Editing a minibinder against integration host factor subunit alpha

The target was integration host factor subunit alpha, part of a bacterial protein that bends DNA. Its binding site spanned helices, a loop and several strands, with hydrophobic side chains interspersed among lysines and arginines.

Target sequence: MPKTFTKTDLIQTIQQENGFPRKRSSEAVESILSIIKETLESGEDVLISGFGKFCVKEKSERRGRNPYTGDEMLLRPRKVVTFRCSGKLRDKINGS

Starting binder, 83 residues: MKEKESEEEKELESIFIAALGIMLVEYYKARIKNAKSEEEKERNKKMLIMVLLAILNGDEKAILKLLKKVLEKNGGELEVPLD

Predicted starting complex, target first:
Amino acid sequence: MPKTFTKTDLIQTIQQENGFPRKRSSEAVESILSIIKETLESGEDVLISGFGKFCVKEKSERRGRNPYTGDEMLLRPRKVVTFRCSGKLRDKINGS
Amino acid sequence: MKEKESEEEKELESIFIAALGIMLVEYYKARIKNAKSEEEKERNKKMLIMVLLAILNGDEKAILKLLKKVLEKNGGELEVPLD
């Protein structure tokens, strides 16, 4: 079963890499994005309780036809990061 | 568990919102690159500018409103290239 990286895991990682961050900075934001990306690349989802979940999806190759030749052409396959809000964050966003 | 952890969680929430702002930048950059009409390109450029201004101003509420727009349009998901 794939392991899920949580908010607690993220906090510990940031503390180990950068000490105990106390303010927003581009370095803190870049570090969080890098950790999320690396975790997703390792095959783990990232769940941040009360906030949302990050996953990786592989977009299938899209098969299409060249309209001039009729030849099958392959669109380059891509990996994407998806984010879905928790119910708590969704409620906050919707202004309730 | 401890009150100190609650304060850290609030700071991390702000950092996560800023990170989502950066993901919105990547989302709109991809849409601009892949736009199929000049009208679509210009719409996404305006949205990118709004995201960049929200990030520059530290306006978390604006970032979340822009995120809402994308989530509503895409079935509750924000998708960005993994590069």

The binder met this site through its first and third helices and a stretch of strand and loop near its C terminus. Each trial edited the best design so far, called the reference, and was compared with it. All structures and binding effects here were computed, and experiments would be needed to confirm them.

1. E11→I, in the binder's first helix, was predicted to bind better than the starting design. The glutamate had rested against target R22, whereas isoleucine lay against F20, R22 and K23 of the target's loop. Arginine and lysine have long hydrocarbon stems beneath their charged tips, which may explain why a nonpolar side chain suited this basic loop. The variant became the reference.

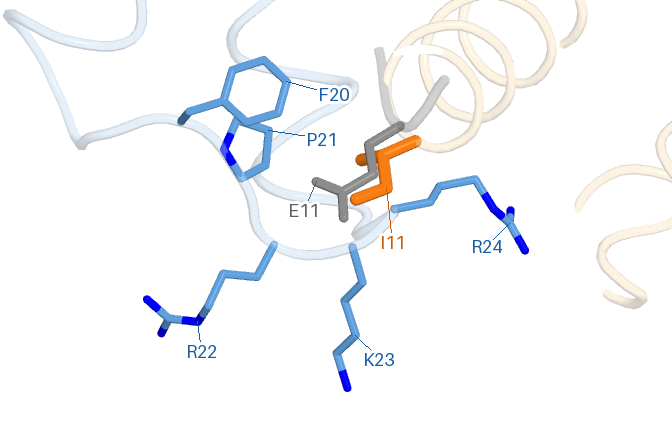
Binder E11→I beside target F20 to R24, with the old side chain in gray, the new one in orange and target residues in blue. In every panel, a dashed line is a polar contact in that particular model; only those that persist from model to model count as bonds in the text.

2. S14→Q in the first helix and V80→I in the strand together scored far below the reference. Binder S14 had nestled against target R24 and hydrogen-bonded to it, but the longer glutamine only grazed it. Binder I11 also lost target R22 and K23, while position 80 kept its backbone hydrogen bond to target V81. A looser hold on the loop may have contributed, though either edit could have been responsible.

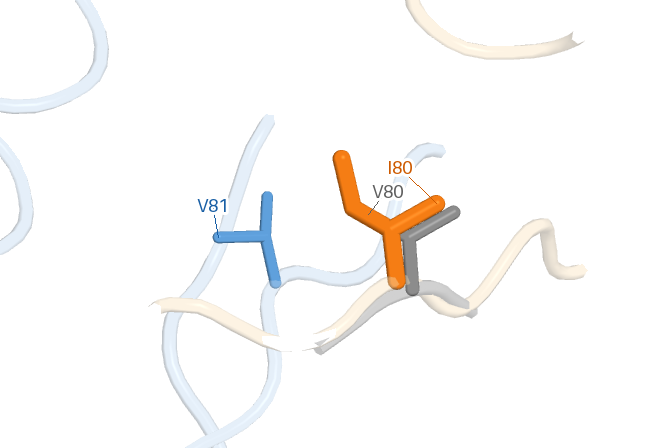
Binder V80→I next to target V81.

3. With K68→A in the third helix and L78→Y in the strand, predicted affinity was much lower. Binder K68 had leaned on target I93, and L78 had shared a backbone hydrogen bond with target F83. The variant could not be placed reliably on the target, so the effects of shortening one side chain and enlarging the other remained unclear.

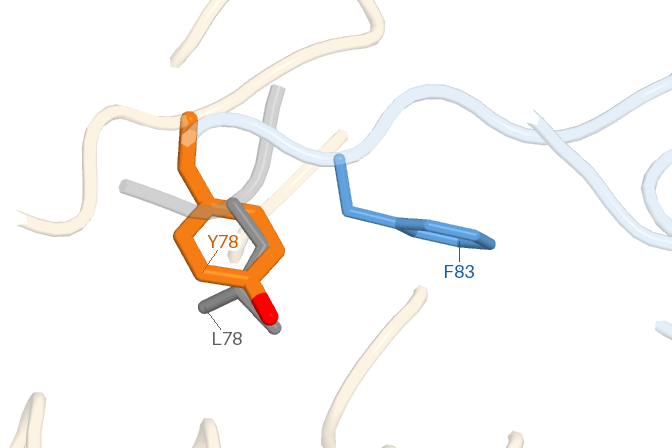
Binder L78→Y near target F83, with the variant overlaid on the reference's pose.

4. F16→I in the first helix, combined with V80→I, was predicted to destabilize the complex greatly. Binder F16 had sat in a hydrophobic patch formed by target L10, I32, I48 and F51, while the V80 backbone had paired with target V81. Losing the large ring could have left that patch underfilled, but there was no trustworthy model of the new complex to show it.

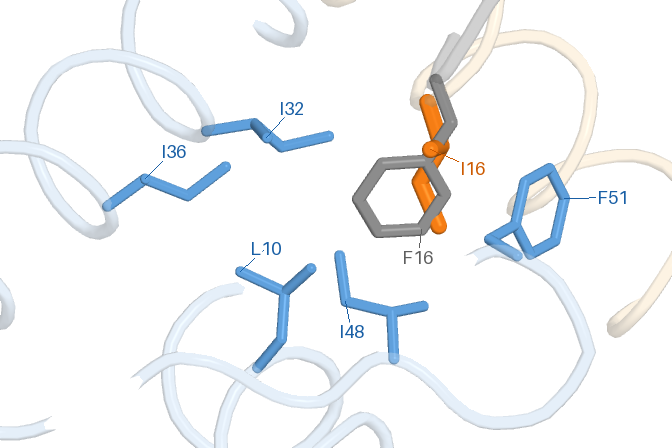
Binder F16→I among target L10, I32, I36, I48 and F51.

5. V80→A alone left predicted affinity about unchanged. The backbone hydrogen bond to target V81 survived, and binder I17 and M23 picked up contacts with target F51 and F83, respectively. This strand position seemed to work mainly through its backbone, with little need for valine's branched side chain. The reference stayed as it was.

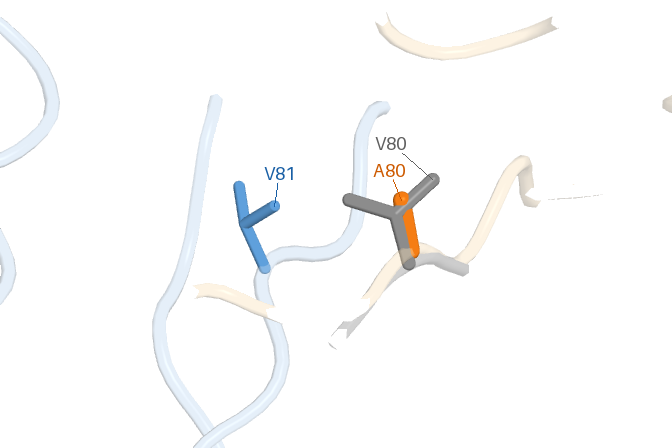
Binder V80→A next to target V81.

6. The first-helix pair E9→L and I11→M was predicted to bind far worse. Binder E9 had formed a salt bridge with target K7, which uncharged leucine could not replace. Methionine at binder position 11 retained target F20 but gave up R22 and K23, and binder I15 lost target P21 and R24. Both the missing charge pair and the thinner loop contact were plausible causes.

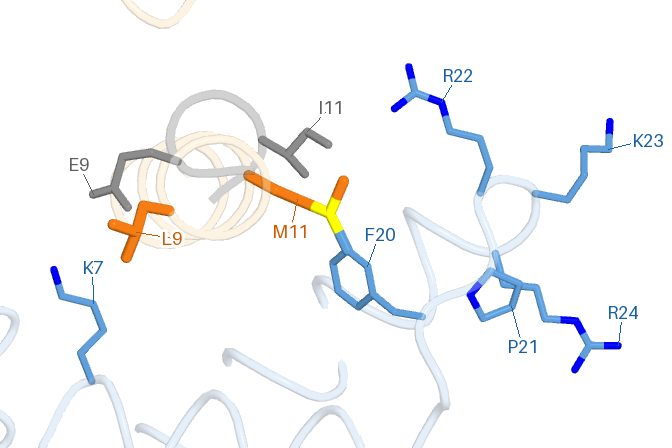
Binder E9→L and I11→M with target K7 and F20 to R24.

7. F16→I, now by itself, scored below the reference. Of the four target residues that phenylalanine had touched, isoleucine kept only F51, and binder L20 lost its own contact with that ring. A short side chain that branches close to the backbone apparently fitted this patch poorly. The drop was smaller than in trial 4, suggesting that V80→I had added to the damage there.

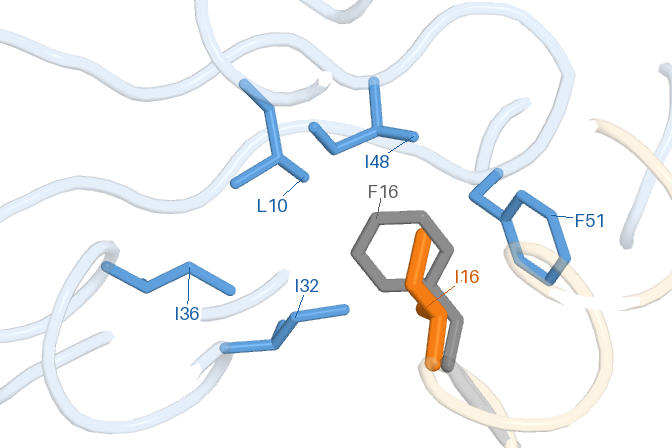
Binder F16→I with target L10, I32, I36, I48 and F51.

8. P81→H, in the binder's strand, was inferior by the score. Proline had only brushed target K79 and V80. Histidine made fuller contact with target V80, but the hydrogen bond from the binder's G75 backbone to target R84 disappeared. Proline restricts backbone motion, so it may have helped by holding this segment in shape.

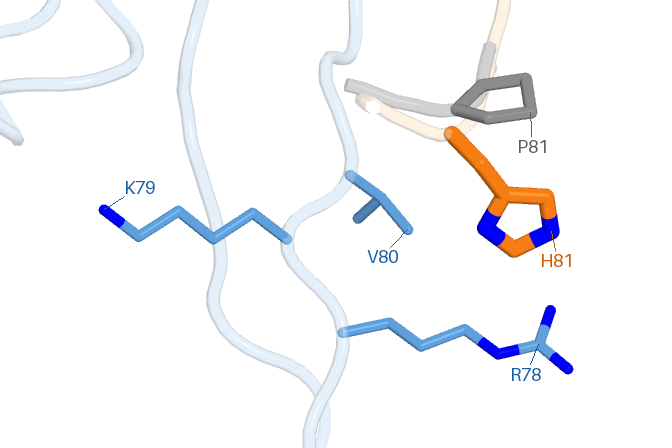
Binder P81→H beside target R78, K79 and V80.

9. For L64→I in the third helix, predicted affinity fell sharply. Binder L64 had lain against target I93, and the variant yielded no dependable bound arrangement. Isoleucine matches leucine in size but branches earlier and is less comfortable in helices. That might have mattered, although no new contacts were available to explain so large an effect.

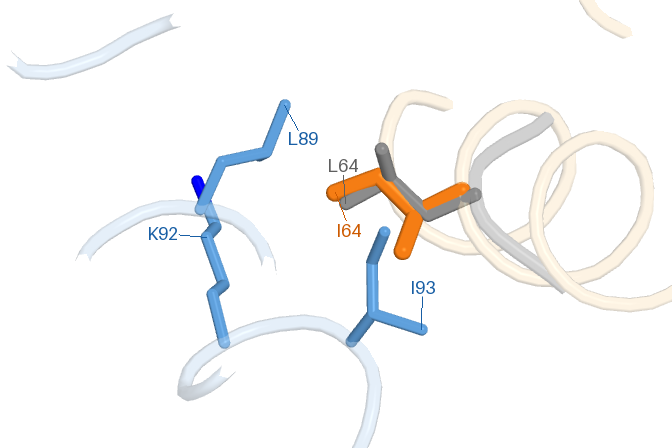
Binder L64→I near target L89, K92 and I93.

10. A19→I in the first helix, together with V80→A, was predicted to stabilize the complex. Binder A19 had touched target L33, and the larger isoleucine reached both I32 and L33 on that helix. Binder position 80 kept its backbone bond to target V81. Since V80→A alone had made little difference, the gain probably came from fuller hydrophobic packing at position 19. Both edits joined I11 in the new reference.

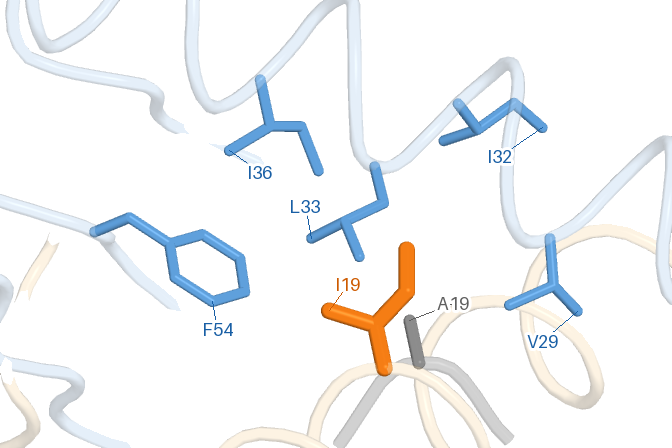
Binder A19→I among target V29, I32, L33, I36 and F54.

11. I11→E, which restored the starting residue, and L78→F in the strand scored far below the new reference. Glutamate abandoned target F20, R22 and K23 and merely skimmed R24. Phenylalanine kept the backbone bond to target F83 and added side-chain contact with it, but nearby the binder lost the G75 hydrogen bond to target R84 and the E77 salt bridge to target K57. Losses in either region could have outweighed the added packing.

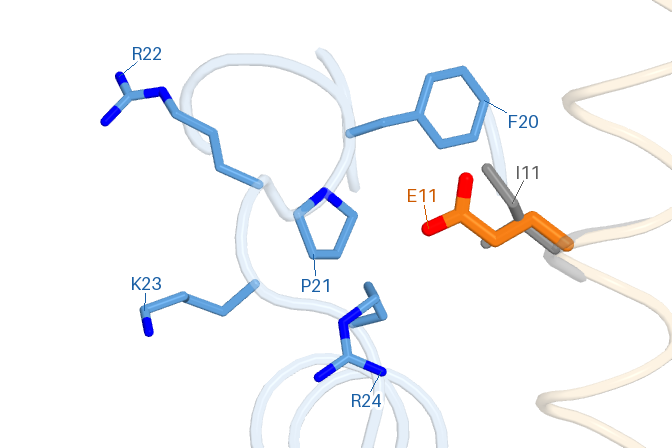
Binder I11→E beside target F20 to R24.

12. E13→W, in the first helix, was predicted to bind much worse. Binder E13 had made a salt bridge with target K92, and tryptophan traded it for packing against target F51, L89 and K92. Meanwhile, binder E8 and I11 both lost target F20, and I11 lost target R22. Besides removing a charge, the bulky ring may have disturbed how the helix sat against the loop.

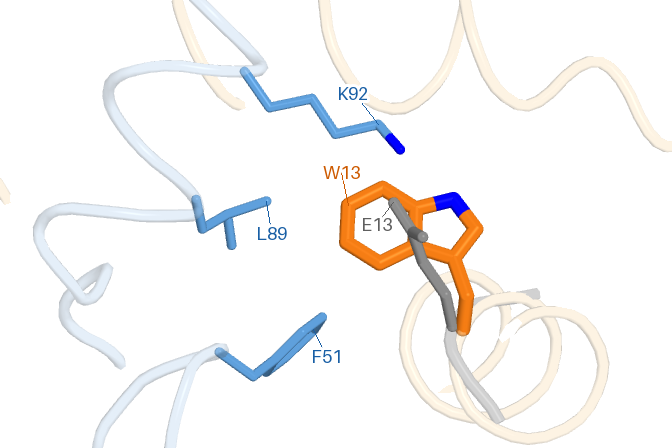
Binder E13→W with target F51, L89 and K92.

13. E13→Q lowered predicted affinity. Glutamine is close to glutamate in size but neutral, and it made only glancing contact with target F51 and K92. Binder I11 also lost target R22 and K23. Both replacements at position 13 had removed the salt bridge and scored lower, which suggested that the negative charge itself was useful.

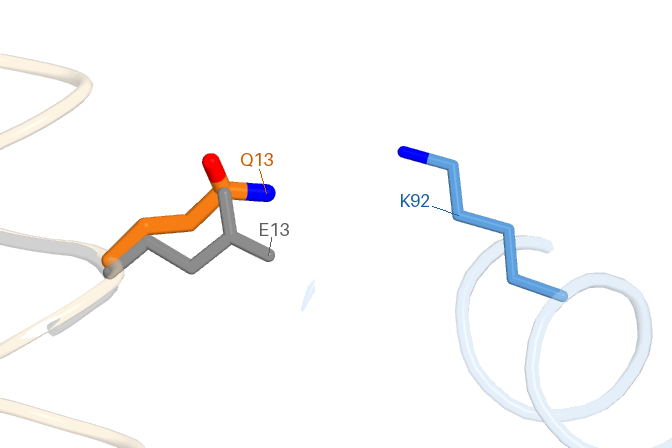
Binder E13→Q next to target K92.

14. F16→L in the first helix and L71→M in the third together scored above the reference. Binder L16 let go of target L10 but held I48 and F51, whereas isoleucine had earlier held only F51. Binder L71 had scarcely reached target F83 and C85, while the longer, more flexible methionine settled against F83, R84 and C85. That extra reach was a plausible source of the gain, but neither edit was tested alone. Both were carried forward.

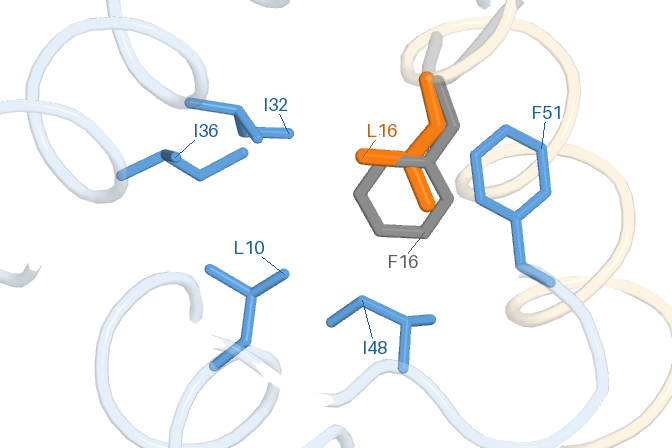
Binder F16→L among target L10, I32, I36, I48 and F51.

15. I11→E with K41→R, in the second helix, was predicted to destabilize the complex. Binder I11 had by now covered target F20, P21, R22 and K23, and glutamate retained just F20 and R22. Neither lysine nor arginine at binder position 41 made lasting contact with the target. Reduced loop coverage was therefore the likelier cause, though an indirect effect of K41→R remained possible.

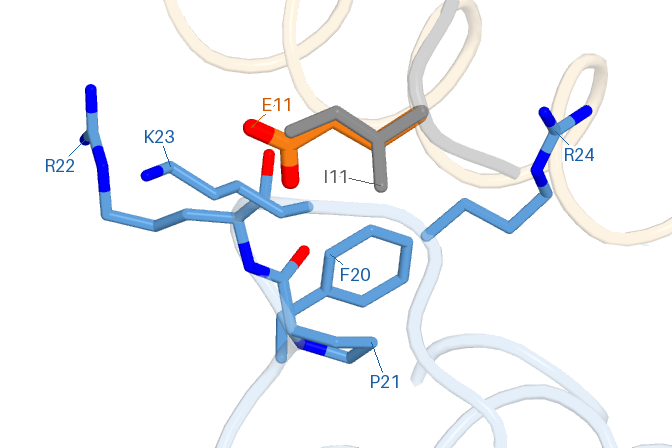
Binder I11→E at the target loop, F20 to R24.

16. On its own, L78→F was predicted to bind worse. The backbone bond to target F83 persisted, and both the new ring and binder L67 gained contact with that residue. These contacts did not explain the decline, and showed that more packing need not raise predicted affinity.

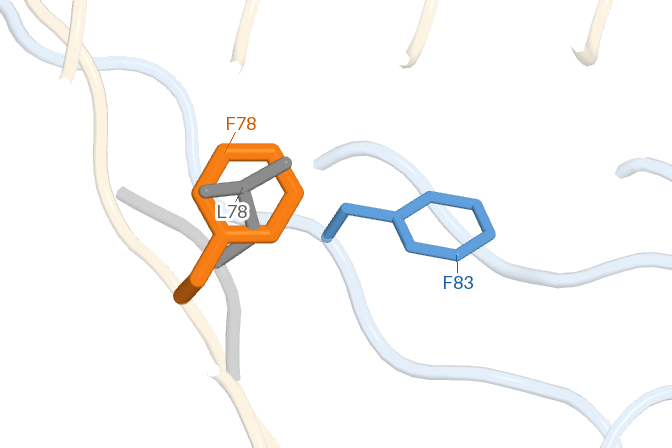
Binder L78→F next to target F83.

17. I11→E paired with K33→I, farther along the first helix, was inferior to the reference by the score. Glutamate touched target F20 and R22 and hydrogen-bonded to the R22 backbone, but lost P21 and K23. The salt bridge from binder E9 to target K7 also vanished, while binder position 33 had no consistent target contact before or after. As in trial 1, isoleucine seemed to suit the loop better than glutamate.

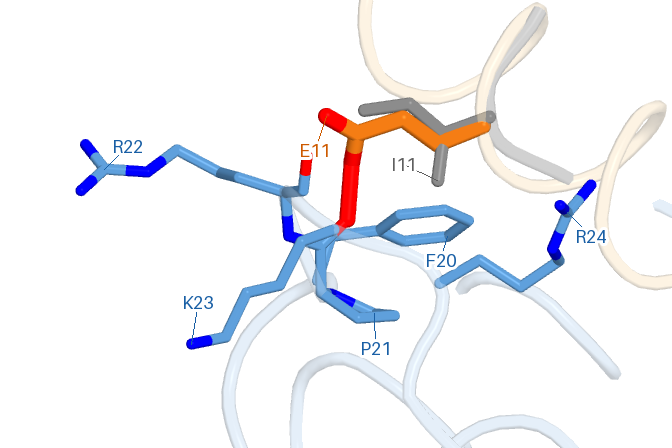
Binder I11→E with target F20, P21, R22, K23 and R24.

The best design came from trial 14 and carried E11→I, F16→L, A19→I, L71→M and V80→A. It was predicted to bind far better than the start, and its interface was modelled with confidence.

Final sequence: MKEKESEEEKILESILIAILGIMLVEYYKARIKNAKSEEEKERNKKMLIMVLLAILNGDEKAILKLLKKVMEKNGGELEAPLD

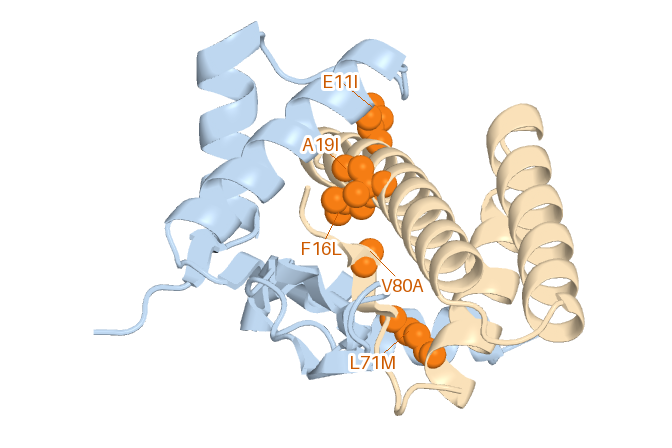
The final complex, with the target in pale blue, the binder in pale orange and side chains that differ from the start as orange spheres.

Against this target, the predictions favored a long hydrophobic face on the binder's first helix. Binder I11 covered the target loop from F20 to K23, binder L12, I15 and I19 met the target's helices, and binder L16, L20 and M23 met its strands around F51 and F54. Isoleucine had the clearest support at position 11, followed by position 19. Leucine at 16 and methionine at 71 were favored as a pair. On the third helix, binder L64 and K68 stayed against target I93.

The favored design also kept acidic side chains opposite basic ones: binder E9 with target K7, E13 with K92, E60 with R24, E77 with K57 and R84, and E79 with K59. Of these, only E13 was tested alone. The binder's positions 78, 80 and 82 paired through the backbone with target F83, V81 and K79, and alanine was enough at position 80.

The predictions disfavored glutamate at binder position 11, loss of the charge at 13, isoleucine at 16 or 64 and probably at 80, an aromatic ring at 78, and histidine in place of P81. Overall, they favored nonpolar side chains shaped to each patch, with the surrounding salt bridges and backbone pairing left intact.